# Editing a minibinder against an HTH cro/C1-type domain-containing protein

The target is an HTH cro/C1-type domain-containing protein from Burkholderiaceae.

Target sequence: MDHPYLEKQRQLIVQVKTMMARHNIDARRLSEILGLSYSHVVGILAGDRWLGGGDKSNVEKFAKFLGVPVLTILVWCNYITAQDCVVSHGVKESLALALRKLELDPSANVLVPSPDDWNETPESVQLAFVMMYELYAKRTLLEHAHMELPENAFNKPIPKP

Starting binder sequence: NEIDKELDKQYDELEKEFPDFKKLIKKFKKLMKLVLKNAKEKGVSDEMIKKKMNMQYKAFKKLLKMLENGELPYYFKYYLLN

The predicted pose of the binder on its target:
């Protein structure tokens, strides 16, 4: 497999290349800024070397260059996923409780799926449905997981290709 | 059948407006078809089904706009798209 880490850290690569283009920085200049070898930097940008698998100081250097928290770099290189930040035993229960609240609401103004159809629906779609209802009904149905990443950890949008 | 055609039209328009979220929209449309079928089986009138379908469409469109504009916490964005 050519470039084994390209997809894994695509968000990181896009953000770094965007900043490089913004300031007219090539890879050699970037290596000087980061204090890393040219081959190390090129390897990361090409997806041949995984930033998340290396020395933590390297993560800190990229965070400084991009002006973002270290946690943001860890997410962008897929060292930390959104799933890692969720207390997983609570997500399915929260969605099931949300559907039950919808079914039992005597003022229900929304059409809901049958329980069987709900159980066959991917969790991403279940979440979208509940969030759609919360916007429609102006109600809170979802309880937050015990832990969330701070909003400012992801304060830079992902650039479109 | 008129309702199903309108649902298809609405969600096809969303796919064109929000091409980055096409997978989510297709899956959500599939769920909404099951929702409308369930309502019909429970005896909800076609008039009421259409009314609620349109309101839920507007809310889902608003959710997509919030997702596109970065107005949702990143955790929800990541979970919705993965």
């Amino acid at each position: 497999m050519d470039h084994p880490y390209l997809e894994k850290q695509r968000q990181l690569i896009v953000q770094v290349k965007t900043m490089m283009a913004r300031h007219n920085i090539d890879a050699r200049r970037l290596s000087e800024i980061l204090g890393l070898s040219y081959s190390h930097v090129v390897g990361i940008l090409a997806g041949d070397r995984w930033l998340g698998g290396g020395d933590k100081s390297n993560v800190e250097k990229f965070a400084k260059f991009l002006g973002v928290p270290v946690l943001t770099i860890l997410v962008w290189c897929n060292y930390i996923t959104a799933q890692d930040c969720v207390v997983s035993h609570g997500v399915k229960e929260s969605l099931a409780l949300a559907l039950r609240k919808l079914e039992l609401d005597p003022s229900a103004n929304v059409l809901v799926p049958s329980p069987d159809d709900w159980n066959e629906t991917p969790e991403s779609v279940q979440l979208a449905f509940v969030m759609m209802y919360e916007l429609y009904a102006k109600r809170t149905l979802l309880e937050h997981a015990h832990m969330e990443l701070p909003e400012n950890a992801f304060n830079k949008p992902i650039p479109k290709p | 059948n008129e309702i199903d055609k309108e649902l298809d039209k609405q969600y096809d328009e969303l796919e064109k407006e929000f091409p980055d979220f096409k997978k989510l929209i297709k899956k959500f449309k599939k769920l909404m078809k099951l929702v409308l079928k369930n309502a019909k089986e429970k005896g909800v009138s076609d008039e009421m089904i259409k009314k609620k379908m349109n309101m839920q469409y507007k809310a889902f469109k608003k959710l997509l706009k919030m997702l596109e504009n970065g107005e949702l916490p990143y955790y929800f964005k990541y979970y919705l798209l993965n």

All structures and binding effects described here are computed, not measured.

## Design 1: E68Q and Y79F

In the starting binder, the first baseline, Y79 on helix 4 rests against target V91 and L127, while E68 has no lasting contact. The edited design ranks about the same, and neither edit is kept. F79 retains target L127 and trades V91 for V86, suggesting that the tyrosine hydroxyl contributes little.

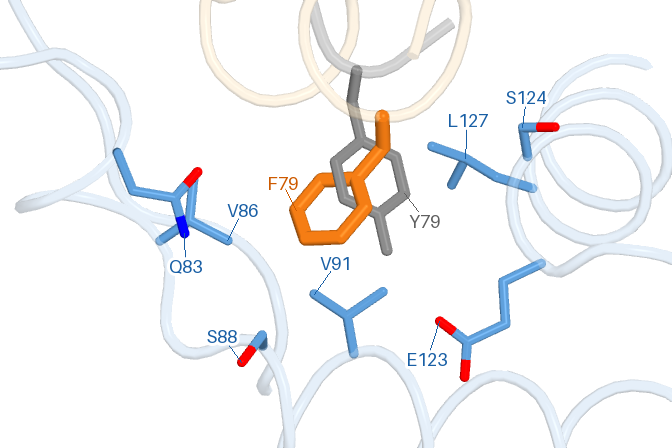
Y79F near target V86, V91 and L127, with the old side chain gray, the new one orange and target residues blue. Throughout, dashed lines are the polar contacts of just the one model drawn; the description keeps to bonds found in a majority of the models.

## Design 2: D20Q and K52Q

Binder D20 lies in a loop without a steady target partner, and K52 on helix 3 touches target L111. The predicted effect is neutral, so the baseline stands. Q52 still meets that leucine, a contact that apparently needs no positive charge.

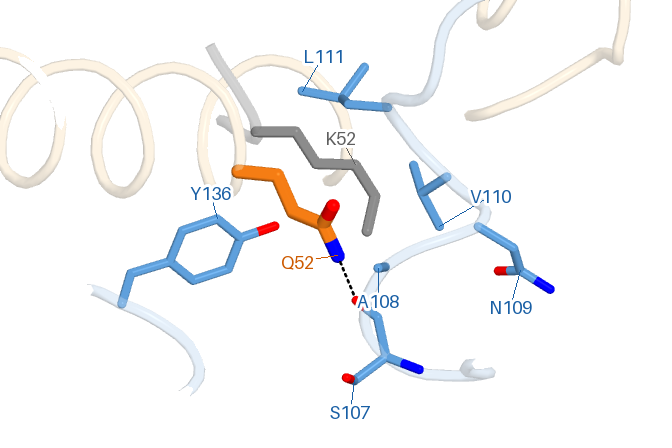
K52Q beside target V110 and L111.

## Design 3: K52L, F60V and Y79N

Binder K52 contacts target L111, F60 on helix 3 contacts M132, and Y79 contacts V91 and L127. The calculation disfavors their joint replacement, which is dropped. The binder shifts: L52 keeps its partner, but V60 only grazes target M132 and N79 loses V91. Removing aromatic rings probably leaves hydrophobic surface less well covered, although no edit can be blamed alone.

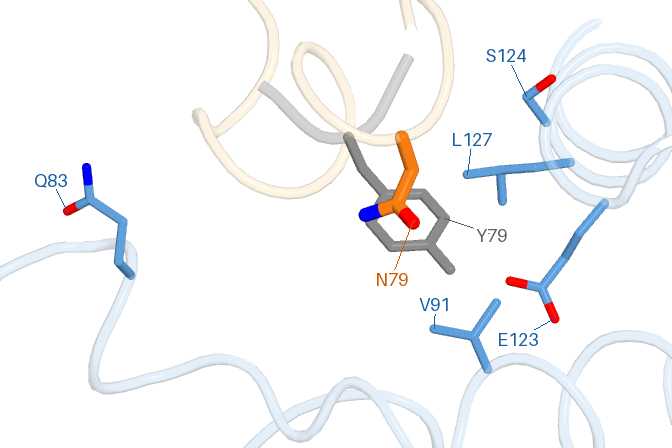
Y79N with target V91, E123 and L127.

## Design 4: N38Y, K42R and A59G

On binder helix 2, N38 hydrogen-bonds to the backbone of target V112 and touches S114, while K42 has no steady partner. A59 on helix 3 sits against target M132 and Y136. This design ranks higher and becomes the baseline.

In a shifted pose, Y38 gives up the hydrogen bond and lies against target P113 and S114, and R42 hydrogen-bonds to the backbone of target N109 and V110. G59 makes little contact, while binder L36, V44 and M48 gain contacts with target V110 or L111. Aromatic rings pack well on proline, and arginine can donate hydrogen bonds to neighboring carbonyls. A better fit to this target loop is therefore plausible, though the edits are not tested separately.

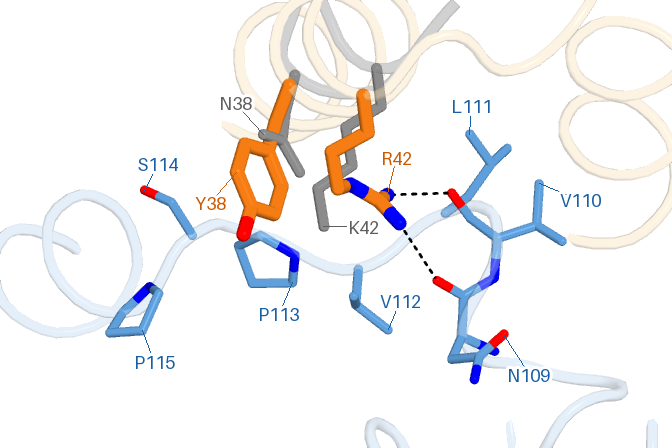
N38Y and K42R along the target segment from N109 to P115.

## Design 5: Q56P and Y79R

Q56 on binder helix 3 hydrogen-bonds to the backbone of target L111 and packs against L111, M132 and Y136. Binder Y79 now touches only target V91. With both replaced, the modelled interaction gets stronger, and both edits are carried forward.

R79 lies along target V91 and L127 and forms a salt bridge with E123. P56 keeps target L111 and M132 but loses the hydrogen bond. Arginine seems suited to a nonpolar patch edged by an acid. However, proline, which usually disturbs helices, may also change how helix 3 sits, so the gain belongs to the pair.

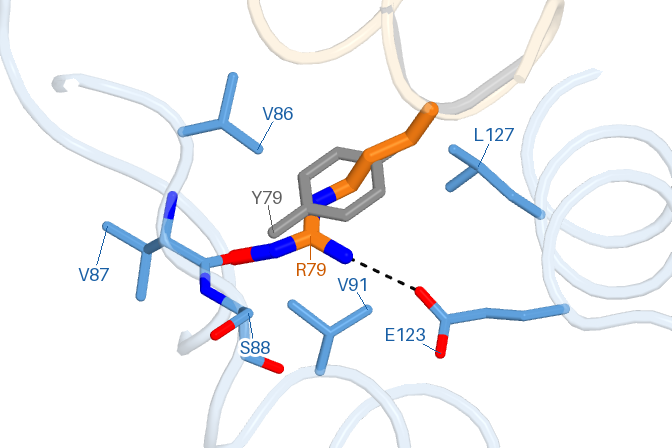
Y79R near target V91, E123 and L127, with the old binder laid onto the new pose.

## Design 6: L31F, V35N and E68D

On binder helix 2, L31 touches target T121, V125 and F129, and V35 touches L111, V112 and P113. Binder E68 has no stable contact. The ranking is essentially unchanged, as is the baseline. F31 additionally reaches target P113 and W118, and N35 hydrogen-bonds to the L111 backbone. Losses nearby, including the bond from binder R42 to target N109, may offset these gains.

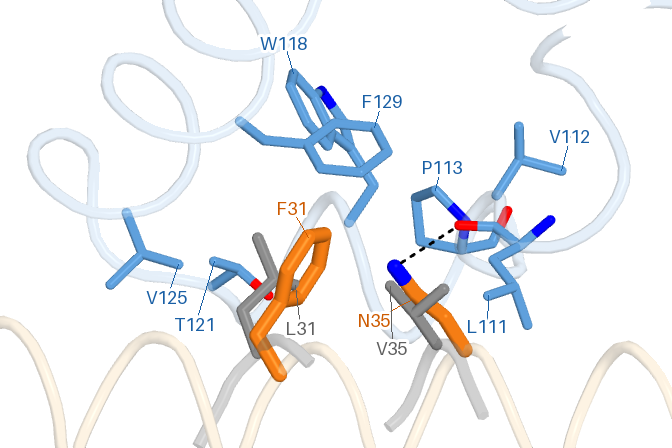
L31F and V35N among target L111, P113, W118 and F129.

## Design 7: L31F and K62Q

The same edit at L31, which faces target T121, V125 and F129, is paired with one at K62, which meets target L135 from helix 3. The calculation has no clear preference, and the baseline remains. Q62 keeps its partner, and F31 again adds target P113 and W118. Binder R42 again loses target N109, hinting that the larger ring exchanges one interaction for another.

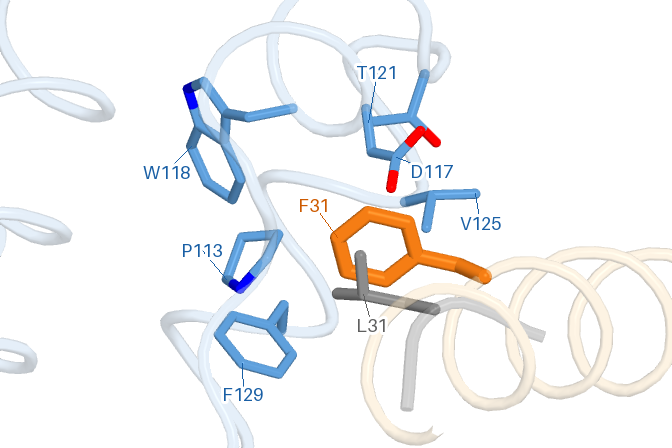
L31F with target P113, W118, T121, V125 and F129.

## Design 8: L36I and E41R

Both positions lie on binder helix 2, where L36 touches target L111 and E41 has no persistent partner. This design is level with the baseline and is not adopted. I36 only brushes target L111, and R41 scarcely reaches S114, so both positions appear peripheral.

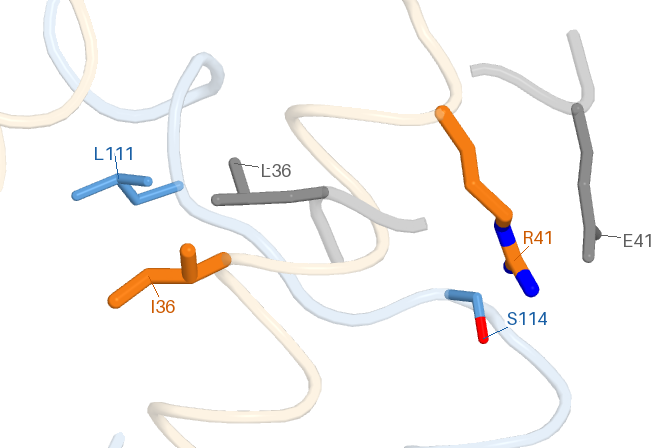
L36I and E41R near target L111 and S114.

## Design 9: L24Y, Y38E and M55K

Binder L24 on helix 2 grazes target A128, Y38 covers P113 and S114, and M55 on helix 3 meets M132, Y133 and Y136. The predicted effect is negative, and the edits are discarded.

Y24 gains a hydrogen bond to the backbone of target S124, but E38 loses P113 and K55 retains only Y136. Placing charges against largely nonpolar surfaces probably costs more than the new bond returns, though the individual effects are unresolved.

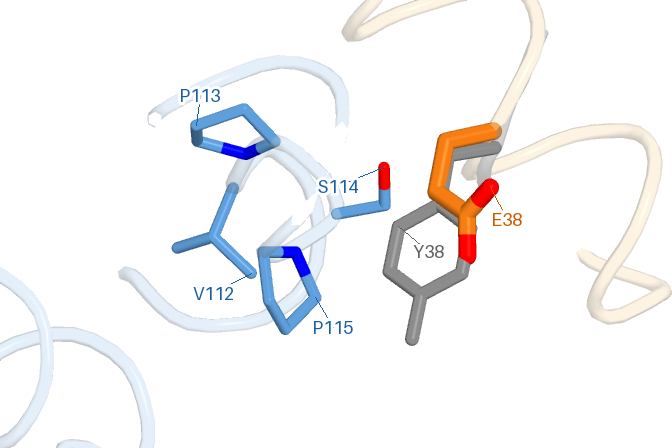
Y38E beside target P113 and S114.

## Design 10: Y11M, L31F and V44F

Y11 on binder helix 1 has no steady target contact. L31 meets target T121, V125 and F129, and the binder loop residue V44 meets target V110. The result is neither superior nor inferior by the score, leaving the baseline in place. F44 stays on target V110, and F31 once more adds P113 and W118. Both sites seem to accommodate a ring without needing one.

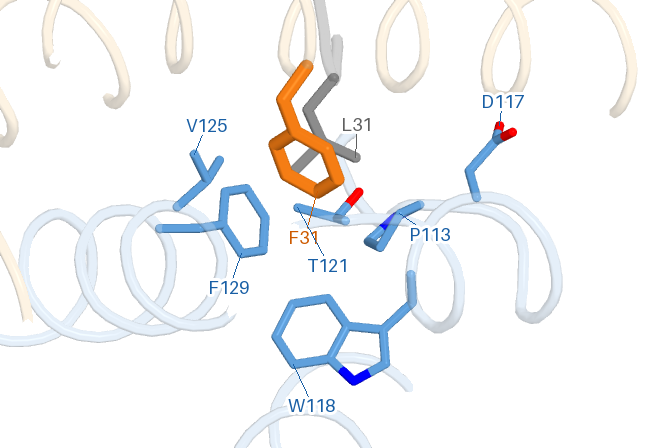
L31F amid target P113, W118, V125 and F129.

## Design 11: K52L, Y75R and F76Y

Binder K52 rests on target V110 and L111. On helix 4, Y75 skims target V86, A145 and H146, while F76 contacts L127 and M131. The modelled interaction hardly changes, and nothing is carried forward. L52 and Y76 keep the same partners, and R75 remains marginal. Preserved packing may explain the tolerance.

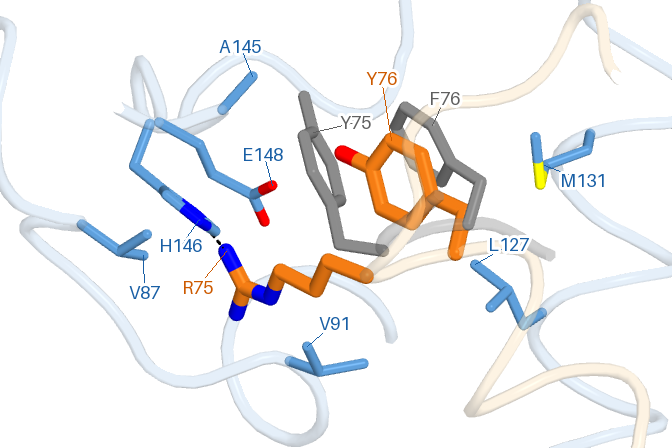
Y75R and F76Y with target V87, L127, M131 and H146.

## Design 12: L31F, V35N and K62Q

In the baseline, L31 faces target T121, V125 and F129, V35 faces L111 through P113, and K62 faces L135. The combined edits rank alongside the baseline and are not retained. F31 extends to target P113 and W118, N35 bonds to the L111 backbone, and Q62 holds L135. As in design 6, binder R42, V44 and K52 lose contacts with the target loop, which again suggests compensation.

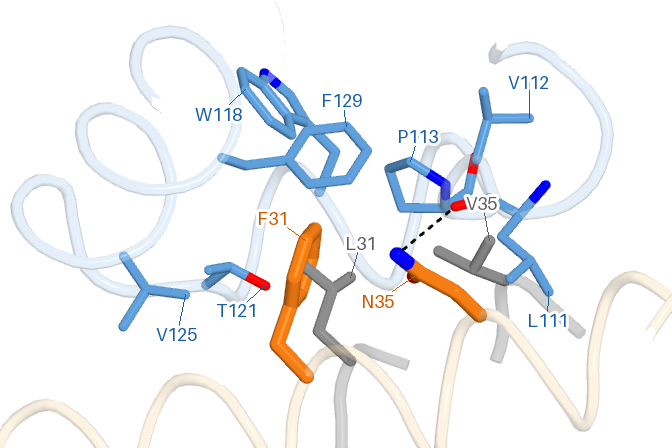
L31F and V35N near target L111, V112, P113 and W118.

## Design 13: Y38L and M55F

Binder Y38 lies on target P113 and S114, and M55 on M132, Y133 and Y136. The edited design is inferior by the score and is set aside.

L38 keeps the tyrosine's partners, while F55 leaves target M132 and gains L111 and A137. Binder R42 loses its hydrogen bonds to target N109 and V110. Leucine may support that arrangement less well than tyrosine, or the rigid phenylalanine may fit less well than methionine. Hydrophobicity alone appears insufficient for this pair.

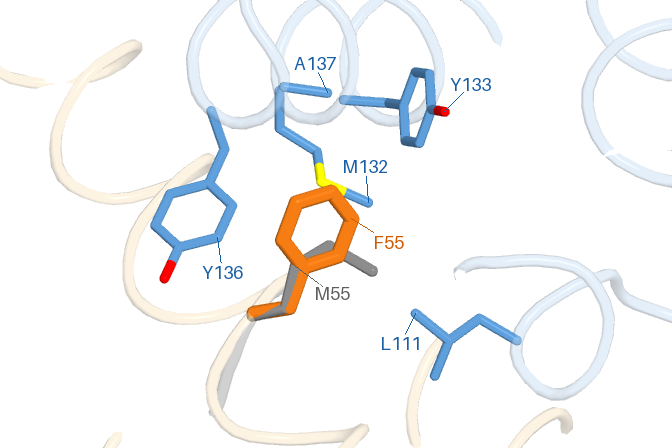
M55F among target L111, M132, Y133, Y136 and A137.

## Design 14: Y38V and Y74F

Here Y38, against target P113 and S114, is edited together with Y74, a helix 4 residue with no steady contact in the baseline. The design ranks lower and is dropped. F74 gains target A82 and F154, but V38 hardly reaches the target, and binder R42 loses its bond to target V110. Valine's short reach is a likely cause, consistent with the other replacements of Y38, although none was made alone.

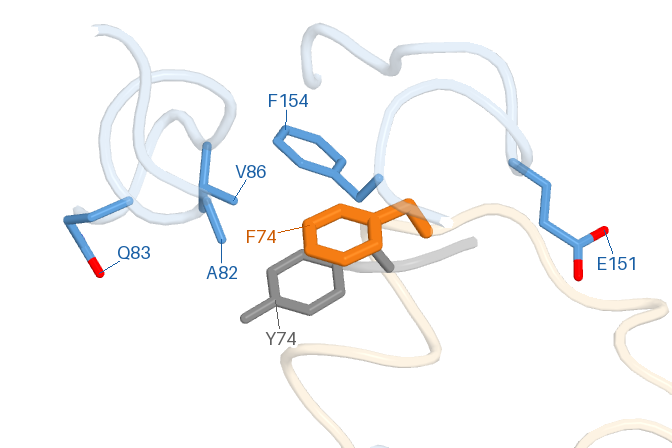
Y74F beside target A82 and F154.

## Design 15: L31I, Y74W and L80F

Binder L31 contacts target T121, V125 and F129, Y74 lacks a stable partner, and L80 on helix 4 contacts target L127, A128 and M131. This combination is disfavored by the calculation, so the baseline holds. I31 loses target F129, which binder V35 picks up. W74 remains unengaged, and F80 keeps the leucine's partners. Branching near the backbone at position 31 or crowding at 80 could be responsible, but the contacts do not settle it.

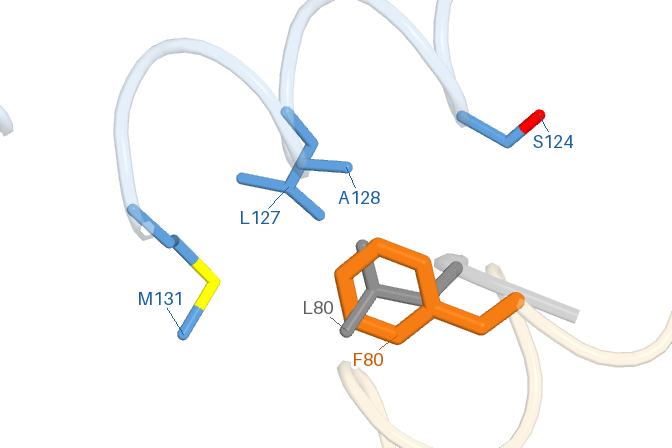
L80F against target L127, A128 and M131.

## Design 16: L34H, K58V and R79L

L34 on binder helix 2 touches target D117, and K58 on helix 3 touches target Y136. Binder R79 contacts target V91 and L127 and pairs with E123. The predicted effect is negligible, and the baseline is kept. H34 and V58 preserve their contacts, whereas L79 retains only target L127. The salt bridge thus seems dispensable, unless the other edits make up for it.

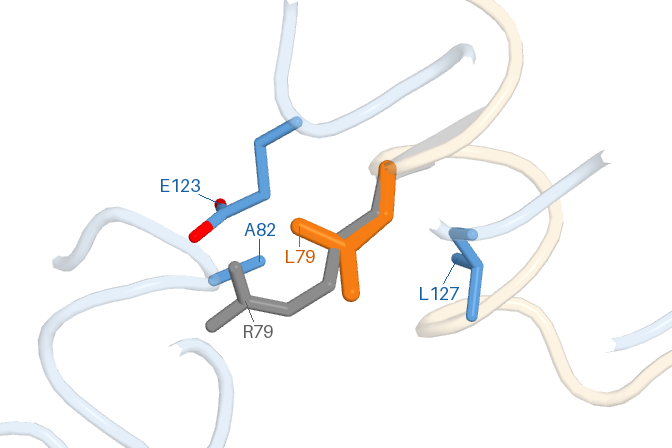
R79L near target E123 and L127, with the old binder superposed on the new pose.

## The final design: N38Y, K42R, Q56P, A59G and Y79R

The best design overall is design 5, which includes the edits of design 4. It ranks higher than the starting binder, and its interface is predicted with confidence.

Final binder sequence: NEIDKELDKQYDELEKEFPDFKKLIKKFKKLMKLVLKYAKERGVSDEMIKKKMNMPYKGFKKLLKMLENGELPYYFKYRLLN

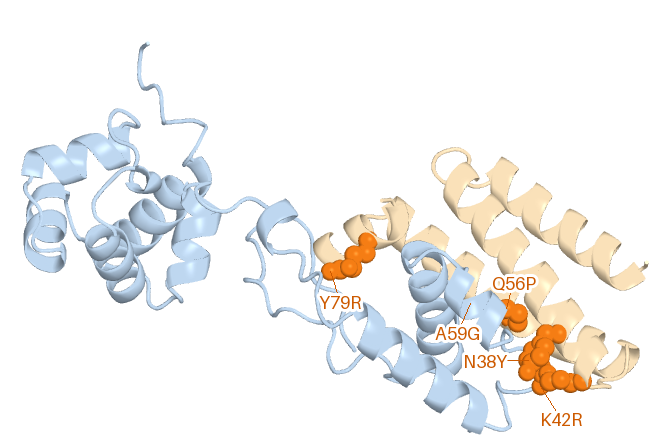
The final complex, with the target pale blue, the binder pale orange and the side chains from N38Y, K42R, Q56P, A59G and Y79R as orange spheres.

## What this target wants from a binder

The predictions favor a broad nonpolar face over the target helix spanning V125 to Y136. Binder F28, L31 and M32 cover target F129, while M55 and P56 meet target M132. Binder L63, M66, L72, F76 and L80 cover the patch formed by target L127, A128, M131 and L135. Several of these binder positions are never edited, so their role is inferred from contacts alone.

Along the target loop from N109 to S114, the favored arrangement combines packing by binder V35, a tyrosine at 38 against target P113, and an arginine at 42 that reaches the target backbone. Glycine at binder position 59, proline at 56 and arginine at 79 belong to favored combinations, but their separate contributions are unknown.

The predictions argue against smaller or charged replacements for binder Y38, lysine or phenylalanine at 55, shrinking the rings at 60 and 79 together, and combining isoleucine at 31 with phenylalanine at 80. Each warning rests on designs with multiple edits. Binder positions 52, 62 and 68 tolerate change, and extra contacts from F31 or N35 bring no net predicted gain. The calculation favors keeping the target helix covered while preserving the hold on the neighboring loop.